The target was a UPF0033 domain-containing protein from unclassified Euryarchaeota.

Target sequence: MSKVRRVDVLGFYCPVPVHEARRALNEMKEGEILEVISDDPETLHDIPALVARLNITLESVTENAGEFTFRLKNSEGKK

Starting antibody Fv, with the heavy chain (HC) and light chain (LC) each numbered sequentially: VH: QVQLQQSGAELVRAGSSVKMSCKASGYDFTSRAMNWVKQRPGQGLEWIGYIDPGDGSASYNEKFKGKTTLTVDRSSSTAYMQLRSLTSEDAAVYFCAREEYSDDEDGYNGLYSWGQGTTLTVSS VL: DIQMTQTTSSLSASLGDRVTISCRASQDIVNALNWYQQKPDGTVKLLIYYADNLESGVPSRFSGSGSGTDYSLTISNLEHEDIATYFCQQRLIVPWTFGGGTKLEIK

Predicted starting complex, target first:
């Protein structure tokens, strides 16, 4: 059973979006899906770079009207 | 010591289905996602998807949606992959593989533990 | 999907040589790149994760480098056990994709 949690950082710029994403990722539970919503273009690099070294799967990055949605899934956690 | 023991070679008729297994030992089966990878002769590796043994949820490469179903049996620490509507394009070696990573180290995330592979042959 | 390209499909080298295997991604993968070794018997082993980190138990003559779209695996002082096919893999975004492989033979 998947739970989707949204982290809305629209209107914020570096470093706020990455800081809020990191905080939410630290709280992720097994099987949880996190959607980070940002309009800061730097997050297109910063969010993927943040999760690339974690046990989090980046499932998609989508754009709609200048808003970016990063879909993250916790399905490969380390005990 | 982590071990992934895959089921034996399969010879299956085109149009039918096959279900192969990957039995895990040496770790908490529910703590790591199980990945599946396809290798056709003379071709590279293709990531099929993974399944989270904790909640049974799966993530698929879009190319393999409709072709594959990933499942687990937590009581036997076994992951399964079913392939349906077999064609000659499905003849390949299939691997299960588990990522290794640690928040106590440099946080690496690669497919560290691999099964020995299951060879699938498809007959007309 | 991110395409991973290994333009060299095979190469032959001598014992003791240094070889470099290249891998190119169709877009920036922010060092989310792994290298795998597949021995002739089919067994697969992780060598390098996150572009340049050596997996535990892998000889130090293996090293990874690169950034952005361009990555390399370097093997120095080649030994017989290095006969294998080497694959890069991006692990940035699903589907996680592999390069076509580079088969290394020792003359």
């Amino acid at each position: 059973m998947s739970k989707v949690r949204r982290v809305d950082v629209l209107g914020f710029y570096c470093p706020v979006p990455v800081h809020e994403a990191r905080r939410a990722l630290n709280e992720m539970k097994e099987g949880e899906i996190l959607e980070v919503i940002s309009d800061d273009p730097e997050t297109l690099h910063d969010i993927p770079a943040l999760v690339a070294r974690l046990n989090i799967t980046l499932e998609s990055v989508t754009e709609n009207a200048g808003e970016f949605t990063f879909r993250l899934k916790n399905s490969e956690g380390k005990k | 010591q982590v071990q992934l023991q895959q089921s034996g070679a399969e010879l299956v008729r085109a149009g039918s289905s096959v279900k192969m297994s990957c039995k895990a030992s040496g770790y908490d089966f529910t703590s790591r996602a199980m990945n599946w990878v396809k290798q056709r002769p003379g071709q590279g590796l293709e990531w099929i998807g993974y399944i989270d043994p904790g909640d049974g949820s799966a993530s698929y490469n879009e190319k393999f949606k409709g072709k594959t179903t990933l499942t687990v049996d937590r009581s036997s620490s076994t992951a399964y992959m079913q392939l349906r509507s077999l064609t000659s394009e499905d003849a390949a070696v299939y691997f299960c593989a588990r990522e290794e990573y640690s928040d106590d180290e440099d946080g690496y995330n690669g497919l560290y533990s691999w099964g020995q592979g299951t060879t699938l042959t498809v007959s007309s | 999907d991110i395409q991973m390209t290994q333009t060299t499909s095979s190469l032959s080298a001598s014992l003791g040589d240094r070889v470099t295997i290249s891998c190119r991604a169709s877009q920036d993968i922010v060092n989310a790149l792994n290298w795998y070794q597949q021995k002739p018997d089919g067994t697969v082993k992780l060598l390098i994760y996150y572009a340049d980190n050596l997996e535990s138990g892998v000889p130090s003559r293996f090293s990874g480098s690169g950034s952005g779209t361009d990555y390399s695996l370097t093997i120095s002082n080649l030994e017989h056990e290095d006969i294998a096919t080497y694959f890069c893999q991006q692990r940035l975004i699903v589907p996680w994709t592999f390069g076509g492989g580079t088969k290394l033979e020792i003359k």

All structures and effects were computed, not measured, with each outcome drawn from a comparison of predicted interfaces.

The first mutant combined E to T at HC position 99, Y to F at LC position 50 and I to G at LC position 93, and was predicted to diminish binding sharply. In the parent sequence, HC E99 had lain near the like-charged target E76, LC Y50 had rested against target A52 and R53, and LC I93 against target L58, E59 and S60. The mutant could not be placed reliably. Glycine removes the packing that isoleucine offers, but the three effects could not be separated.

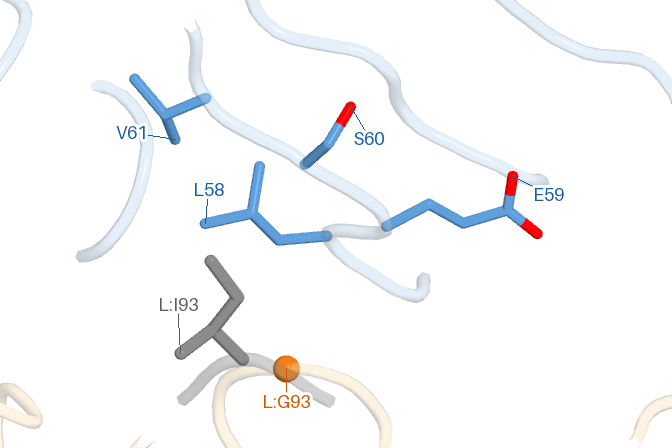
LC I to G at position 93 beside target L58, E59, S60 and V61, with the old side chain gray, the new one orange and the target blue. Only one of the repeated predictions is pictured each time, with dashes for its possible hydrogen bonds; the text counts only contacts that most of the models share.

With Y to G at HC position 108, the antibody was far less likely to bind, by the model. This CDR-H3 tyrosine had made no consistent contact with the target, yet without it no dependable complex emerged. The contacts did not explain the loss; the ring may have supported the loop, which glycine would loosen.

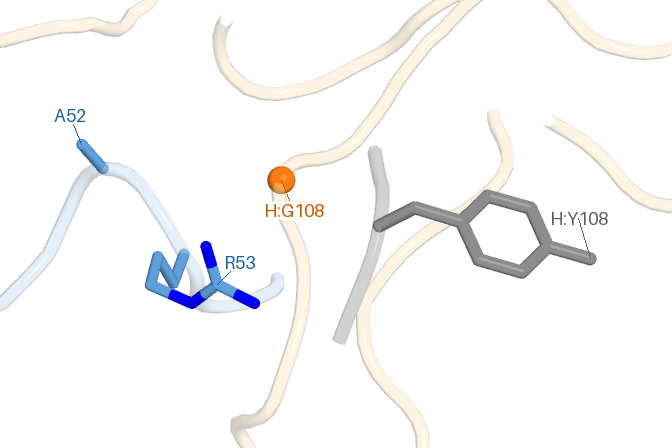
HC Y to G at position 108, overlaid on the parent pose, with target A52 and R53.

Changing S to D at HC position 31, D to S at LC position 28 and N to W at LC position 53 was predicted to diminish binding greatly. HC S31 had leaned on target K79, LC D28 had grazed target H45, and LC N53 had lacked a regular partner. An aspartate near a lysine might look attractive, but the combination left the binding orientation uncertain.

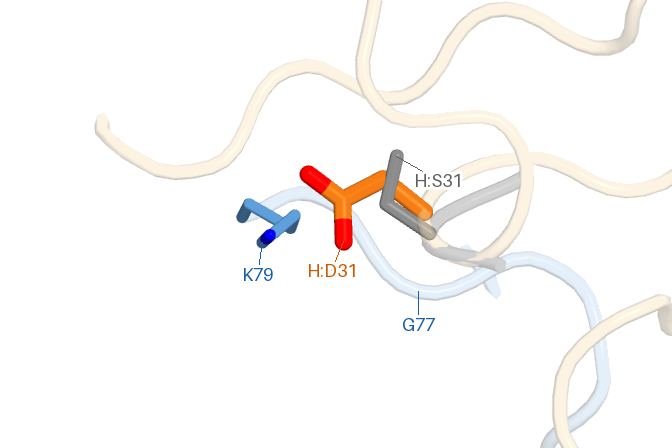
HC S to D at position 31, overlaid on the parent pose, with target G77 and K79.

Y to A at HC position 112 was predicted to boost binding, and this mutant became the parent sequence. Neither residue made lasting contact with the target. Elsewhere, HC S59 gained a hydrogen bond to target E59, while LC I93 stopped packing against that glutamate. The effect was presumably indirect, perhaps a resettling of CDR-H3 around the smaller side chain.

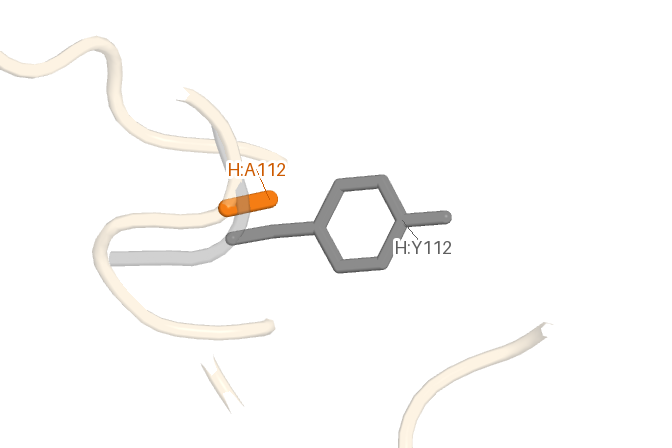
HC Y to A at position 112, with no target residue near enough to be drawn.

A mutant carrying S to W at position 31, D to P at position 55 and Y to E at position 108, all in the HC, was much less likely to bind, by the model. In the new parent, HC S31 had no persistent contact, HC D55 sat near the like-charged target E30, and HC Y108 made a backbone-to-backbone hydrogen bond with target R53. No credible arrangement was found for the mutant. Removing a repulsive acid was evidently not enough when accompanied by a bulky tryptophan, a constraining proline and the loss of the tyrosine.

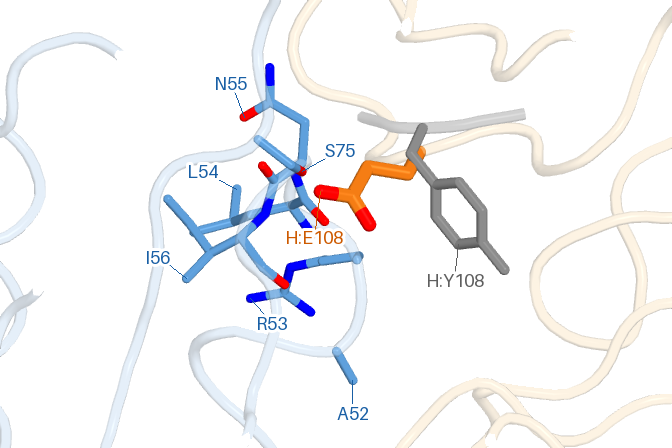
HC Y to E at position 108, overlaid on the parent pose, with target A52 to I56 and S75.

Together, T to A at HC position 30, S to G at HC position 57 and L to F at LC position 92 were predicted to diminish binding. The alanine lost a glancing contact with target G77, and the glycine lost the hydrogen bond from HC S57 to target K73. The phenylalanine lay against target P48, as the leucine had. The missing hydrogen bond was a plausible cause, although it was not tested alone.

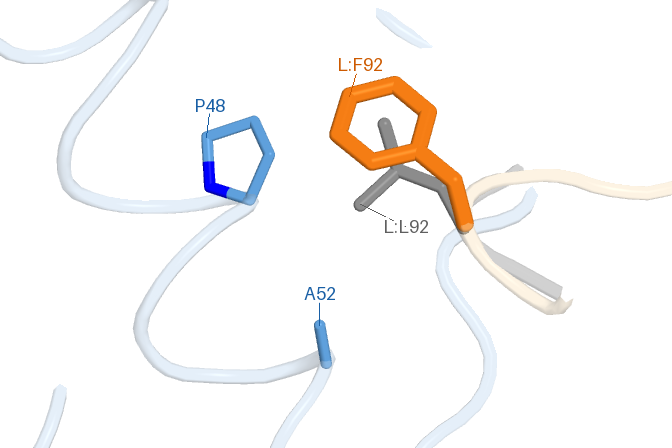
LC L to F at position 92 beside target P48 and A52.

The model made binding far less likely after D to E at HC position 55, A to L at HC position 58 and R to Q at LC position 91. HC D55 had been near target E30, and glutamate kept the same unfavorable charge. HC A58 had brushed target K73, while LC R91 had hydrogen-bonded to the backbone of target L54 and I56. The mutant's placement was unresolved, though the shorter, neutral glutamine might have failed to replace those bonds.

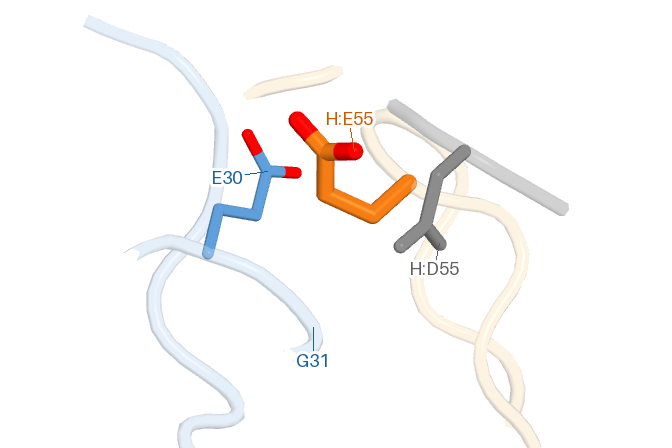
HC D to E at position 55, overlaid on the parent pose, with target E30 and G31.

On its own, G to R at HC position 54 was predicted to diminish binding. The glycine had only skimmed target E30, whereas the arginine packed against it and formed a salt bridge. HC D52 lost its packing on E30, and HC D55 no longer lay close to that acid. The new charge pairing looked favorable, so the contacts did not account for the result.

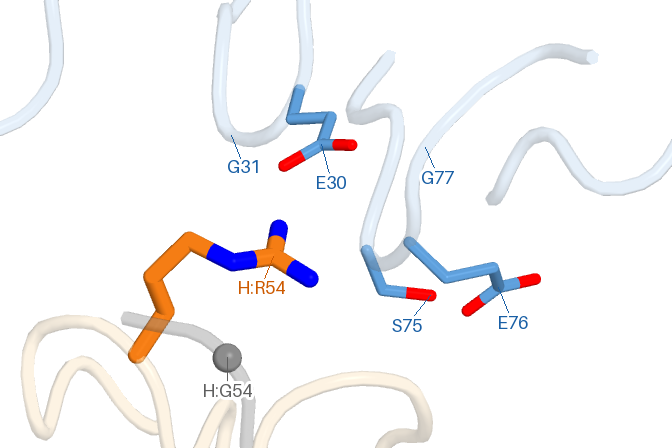
HC G to R at position 54 beside target E30, G31 and S75 to G77.

Three HC changes, D to S at position 52, A to G at position 58 and E to I at position 99, made the antibody more likely to bind, by the model, and all entered the parent sequence. HC D52 had pressed against the like-charged target E30; the serine instead lightly met target S75, E76 and G77. HC G58 made a backbone hydrogen bond to target K73, which the alanine had only brushed, and HC I99 gave up the glutamate's faint contact with target S75.

Elsewhere in this mutant, HC E105 gained a salt bridge with target R22 and packing on target L54. HC Y50 stopped packing on target T57, and the hydrogen bonds from HC S59 to target E59 and from LC R91 to the target I56 backbone disappeared. Removing two acids near an acidic patch may have eased repulsion, but no single change could be credited.

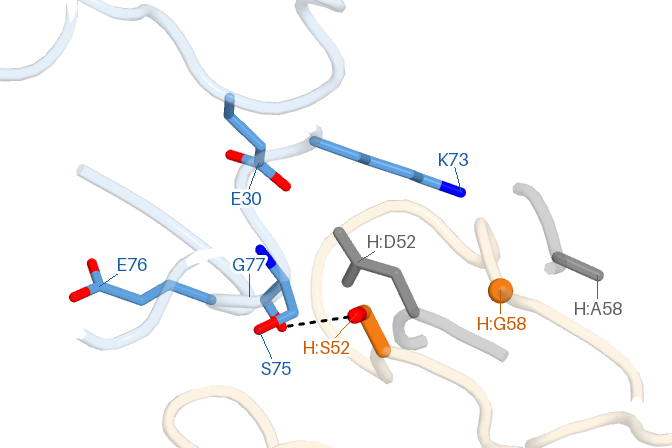
HC D to S at position 52 and A to G at position 58, with target E30, K73 and S75 to G77.

A to R at HC position 33, G to H at HC position 54 and V to I at LC position 94 were jointly predicted to boost binding, and all were carried forward. Where HC A33 had scarcely reached target S75, the arginine hydrogen-bonded to target T57 and the backbone of target N74, and packed against target E76 in a salt bridge. HC H54 also packed on E76, where the glycine had made no stable contact. LC I94 kept the valine's backbone pairing with target L58 and its packing on target E59.

In the same mutant, HC Y101 shifted its packing from target E76 to S75, and HC G58 lost its bond to target K73. A long, positive side chain suited this acidic, polar surface, making the arginine a likely contributor, though its effect was not isolated.

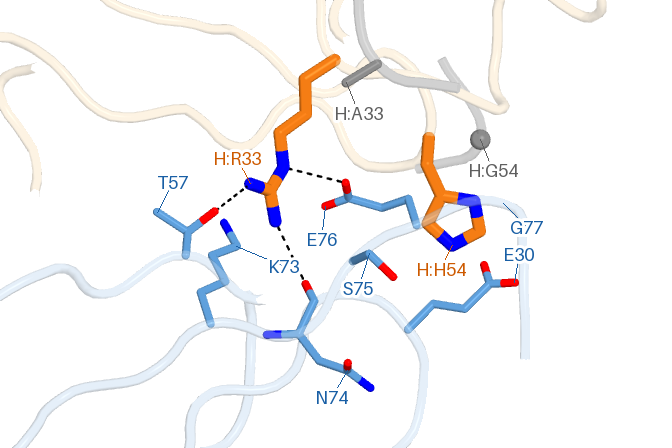
HC A to R at position 33 and G to H at position 54, with target E30, T57 and K73 to G77.

The mutant with S to K at HC position 57, D to G at HC position 104 and R to Y at LC position 91 was predicted to diminish binding severely. In the parent, HC S57 had hydrogen-bonded to target K73, HC D104 had grazed target R53, and LC R91 had bonded to the backbone of target A52. No trustworthy complex was obtained. A lysine facing K73 could have brought repulsion, and tyrosine could hardly mimic arginine.

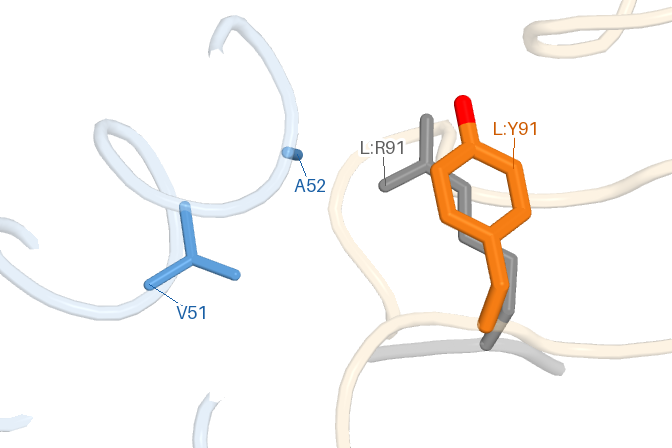
LC R to Y at position 91 beside target V51 and A52.

Binding was much less likely, by the model, with S to H at HC position 31, S to Y at HC position 59 and Y to Q at LC position 50. HC H31 packed on target G77, which the serine had only skimmed, while HC Y59 stayed as marginal to target E59 as its predecessor. LC Q50 just reached target A52, abandoning the tyrosine's packing on A52 and R53. LC I94 gained packing on target T57, but the hydrogen bonds from HC S57 to target K73 and between the backbones of HC G107 and target R53 were lost. Losing the flat ring against the target helix may have contributed.

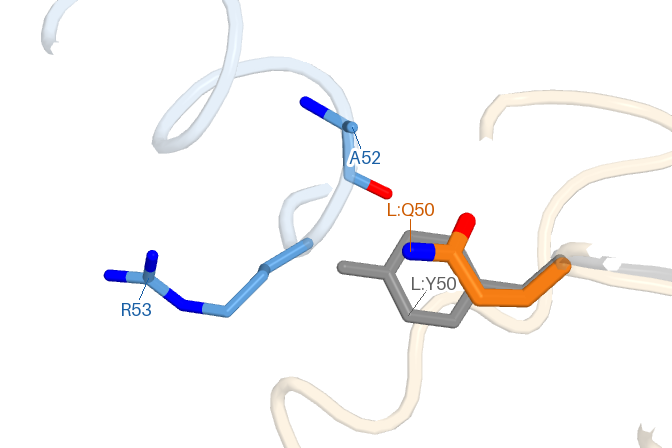
LC Y to Q at position 50 beside target A52 and R53.

R to Q at HC position 32, with I to W at LC position 93 and I to Y at LC position 94, was predicted to diminish binding markedly. HC R32 had only a light contact with target E76 and G77. LC I93 had packed on target L58 and S60, and LC I94 had paired with the L58 backbone and rested on target E59. The mutant had no well-defined orientation, possibly because two large rings crowded CDR-L3 against the target strand.

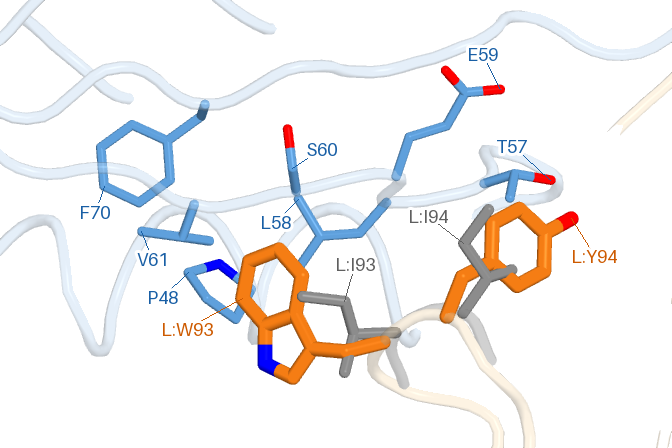
LC I to W at position 93 and I to Y at position 94, overlaid on the parent pose, with target P48, T57 to V61 and F70.

R to V at LC position 91 alone left the antibody far less likely to bind, by the model. The arginine had hydrogen-bonded to the backbone of target A52, and with valine the complex could not be positioned with any certainty. Together with the earlier glutamine and tyrosine mutants, this suggested a need for arginine's reach and hydrogen-bond donors.

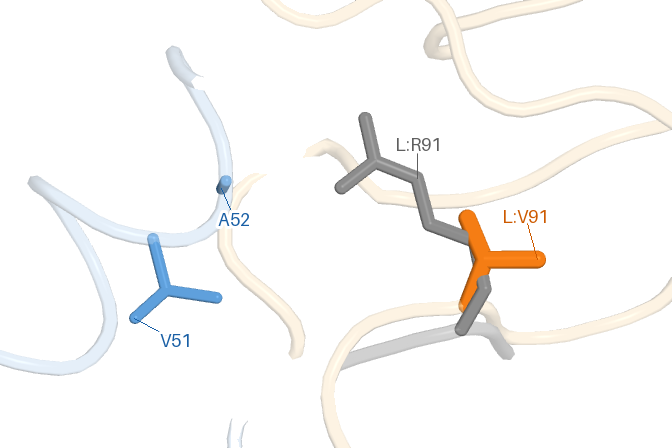
LC R to V at position 91 beside target V51 and A52.

A steep fall in predicted binding followed D to W at HC position 106. The aspartate had merely brushed target R53, whereas the tryptophan packed on it and hydrogen-bonded to its backbone. HC Y50 also gained a hydrogen bond to target K73, and LC V30 gained packing on target P48. These added contacts left the fall unexplained, although an acid may have better suited the nearby arginine.

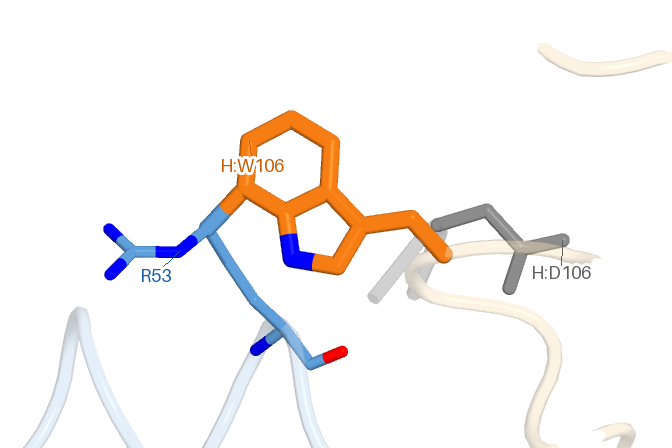
HC D to W at position 106 beside target R53.

Y to M at HC position 101 was predicted to diminish binding. The tyrosine had packed on target N55 and S75 and hydrogen-bonded to the backbone of target E76; methionine retained only the N55 contact. A new backbone hydrogen bond from HC S102 to target N55 and packing of LC V30 on target P48 did not compensate. The ring and its hydroxyl probably spanned these target loops better than a flexible, nonpolar chain.

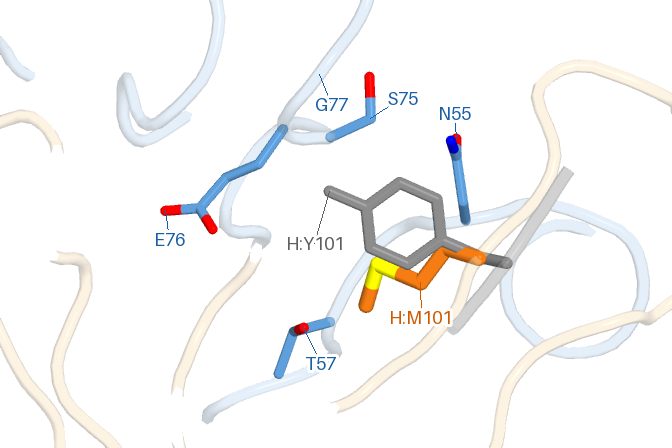
HC Y to M at position 101 beside target N55, T57 and S75 to G77.

Combining Y to R at HC position 101, R to Y at LC position 91 and I to N at LC position 93 gave a mutant far less likely to bind, by the model. The changes removed the tyrosine spanning target N55, S75 and E76, the arginine bonded to target A52, and the isoleucine lying on target L58 and S60. No convincing complex was found, consistent with the earlier single changes at HC 101 and LC 91.

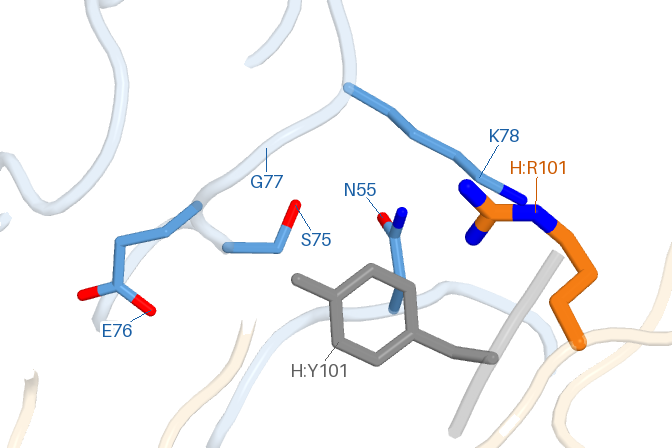
HC Y to R at position 101, overlaid on the parent pose, with target N55 and S75 to K78.

Changing L to G at LC position 92 was predicted to diminish binding. The leucine had packed on target P48, whereas glycine made only faint contact with target V51 and L58, and new packing of LC A32 on target A52 did not make up the difference. A nonpolar side chain appeared useful against the proline, although phenylalanine had kept that contact in a mutant that also fared worse.

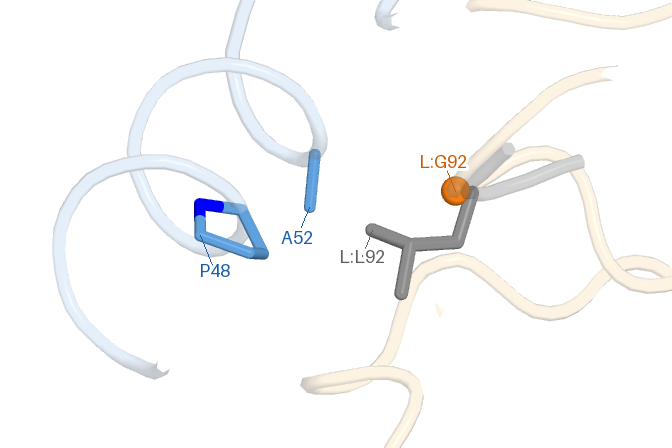
LC L to G at position 92 beside target P48 and A52.

The best design overall was the tenth mutant, which carried HC R33, S52, H54, G58, I99 and A112 together with LC I94. It was far more likely to bind than the starting antibody, by the model, although its interface was predicted with only moderate confidence.

Its sequences were: VH: QVQLQQSGAELVRAGSSVKMSCKASGYDFTSRRMNWVKQRPGQGLEWIGYISPHDGSGSYNEKFKGKTTLTVDRSSSTAYMQLRSLTSEDAAVYFCARIEYSDDEDGYNGLASWGQGTTLTVSS VL: DIQMTQTTSSLSASLGDRVTISCRASQDIVNALNWYQQKPDGTVKLLIYYADNLESGVPSRFSGSGSGTDYSLTISNLEHEDIATYFCQQRLIIPWTFGGGTKLEIK

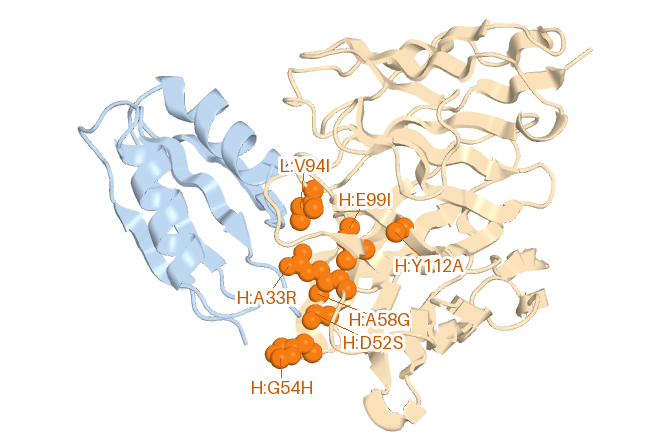
The whole final complex, with the target pale blue, the antibody pale orange and the side chains that differ from the start as orange spheres.

The predictions favored a binder that met target E76 with positive and polar side chains, as HC R33, S52 and H54 did, with HC Y101 spanning target N55, S75 and E76. They also favored a small hydroxyl at HC 57 for target K73 and an acid at HC 105 for target R22, though these preferences rested on contacts and combined changes. Along the target helix, the favored residues were arginine at LC 91 for the A52 backbone, leucine at LC 92 for P48 and tyrosine at LC 50 for A52 and R53. Branched aliphatic residues at LC 93 and 94 lay along the target strand from L58 to S60.

The predictions argued against replacing LC R91 or HC Y101, and against glycine at LC 92 or HC 108. Less directly, they disfavored acids crowded near target E30 and E76, and large rings at LC 93 and 94. Arginine at HC 54 and tryptophan at HC 106 were also disfavored, showing that added contacts did not by themselves improve predicted binding.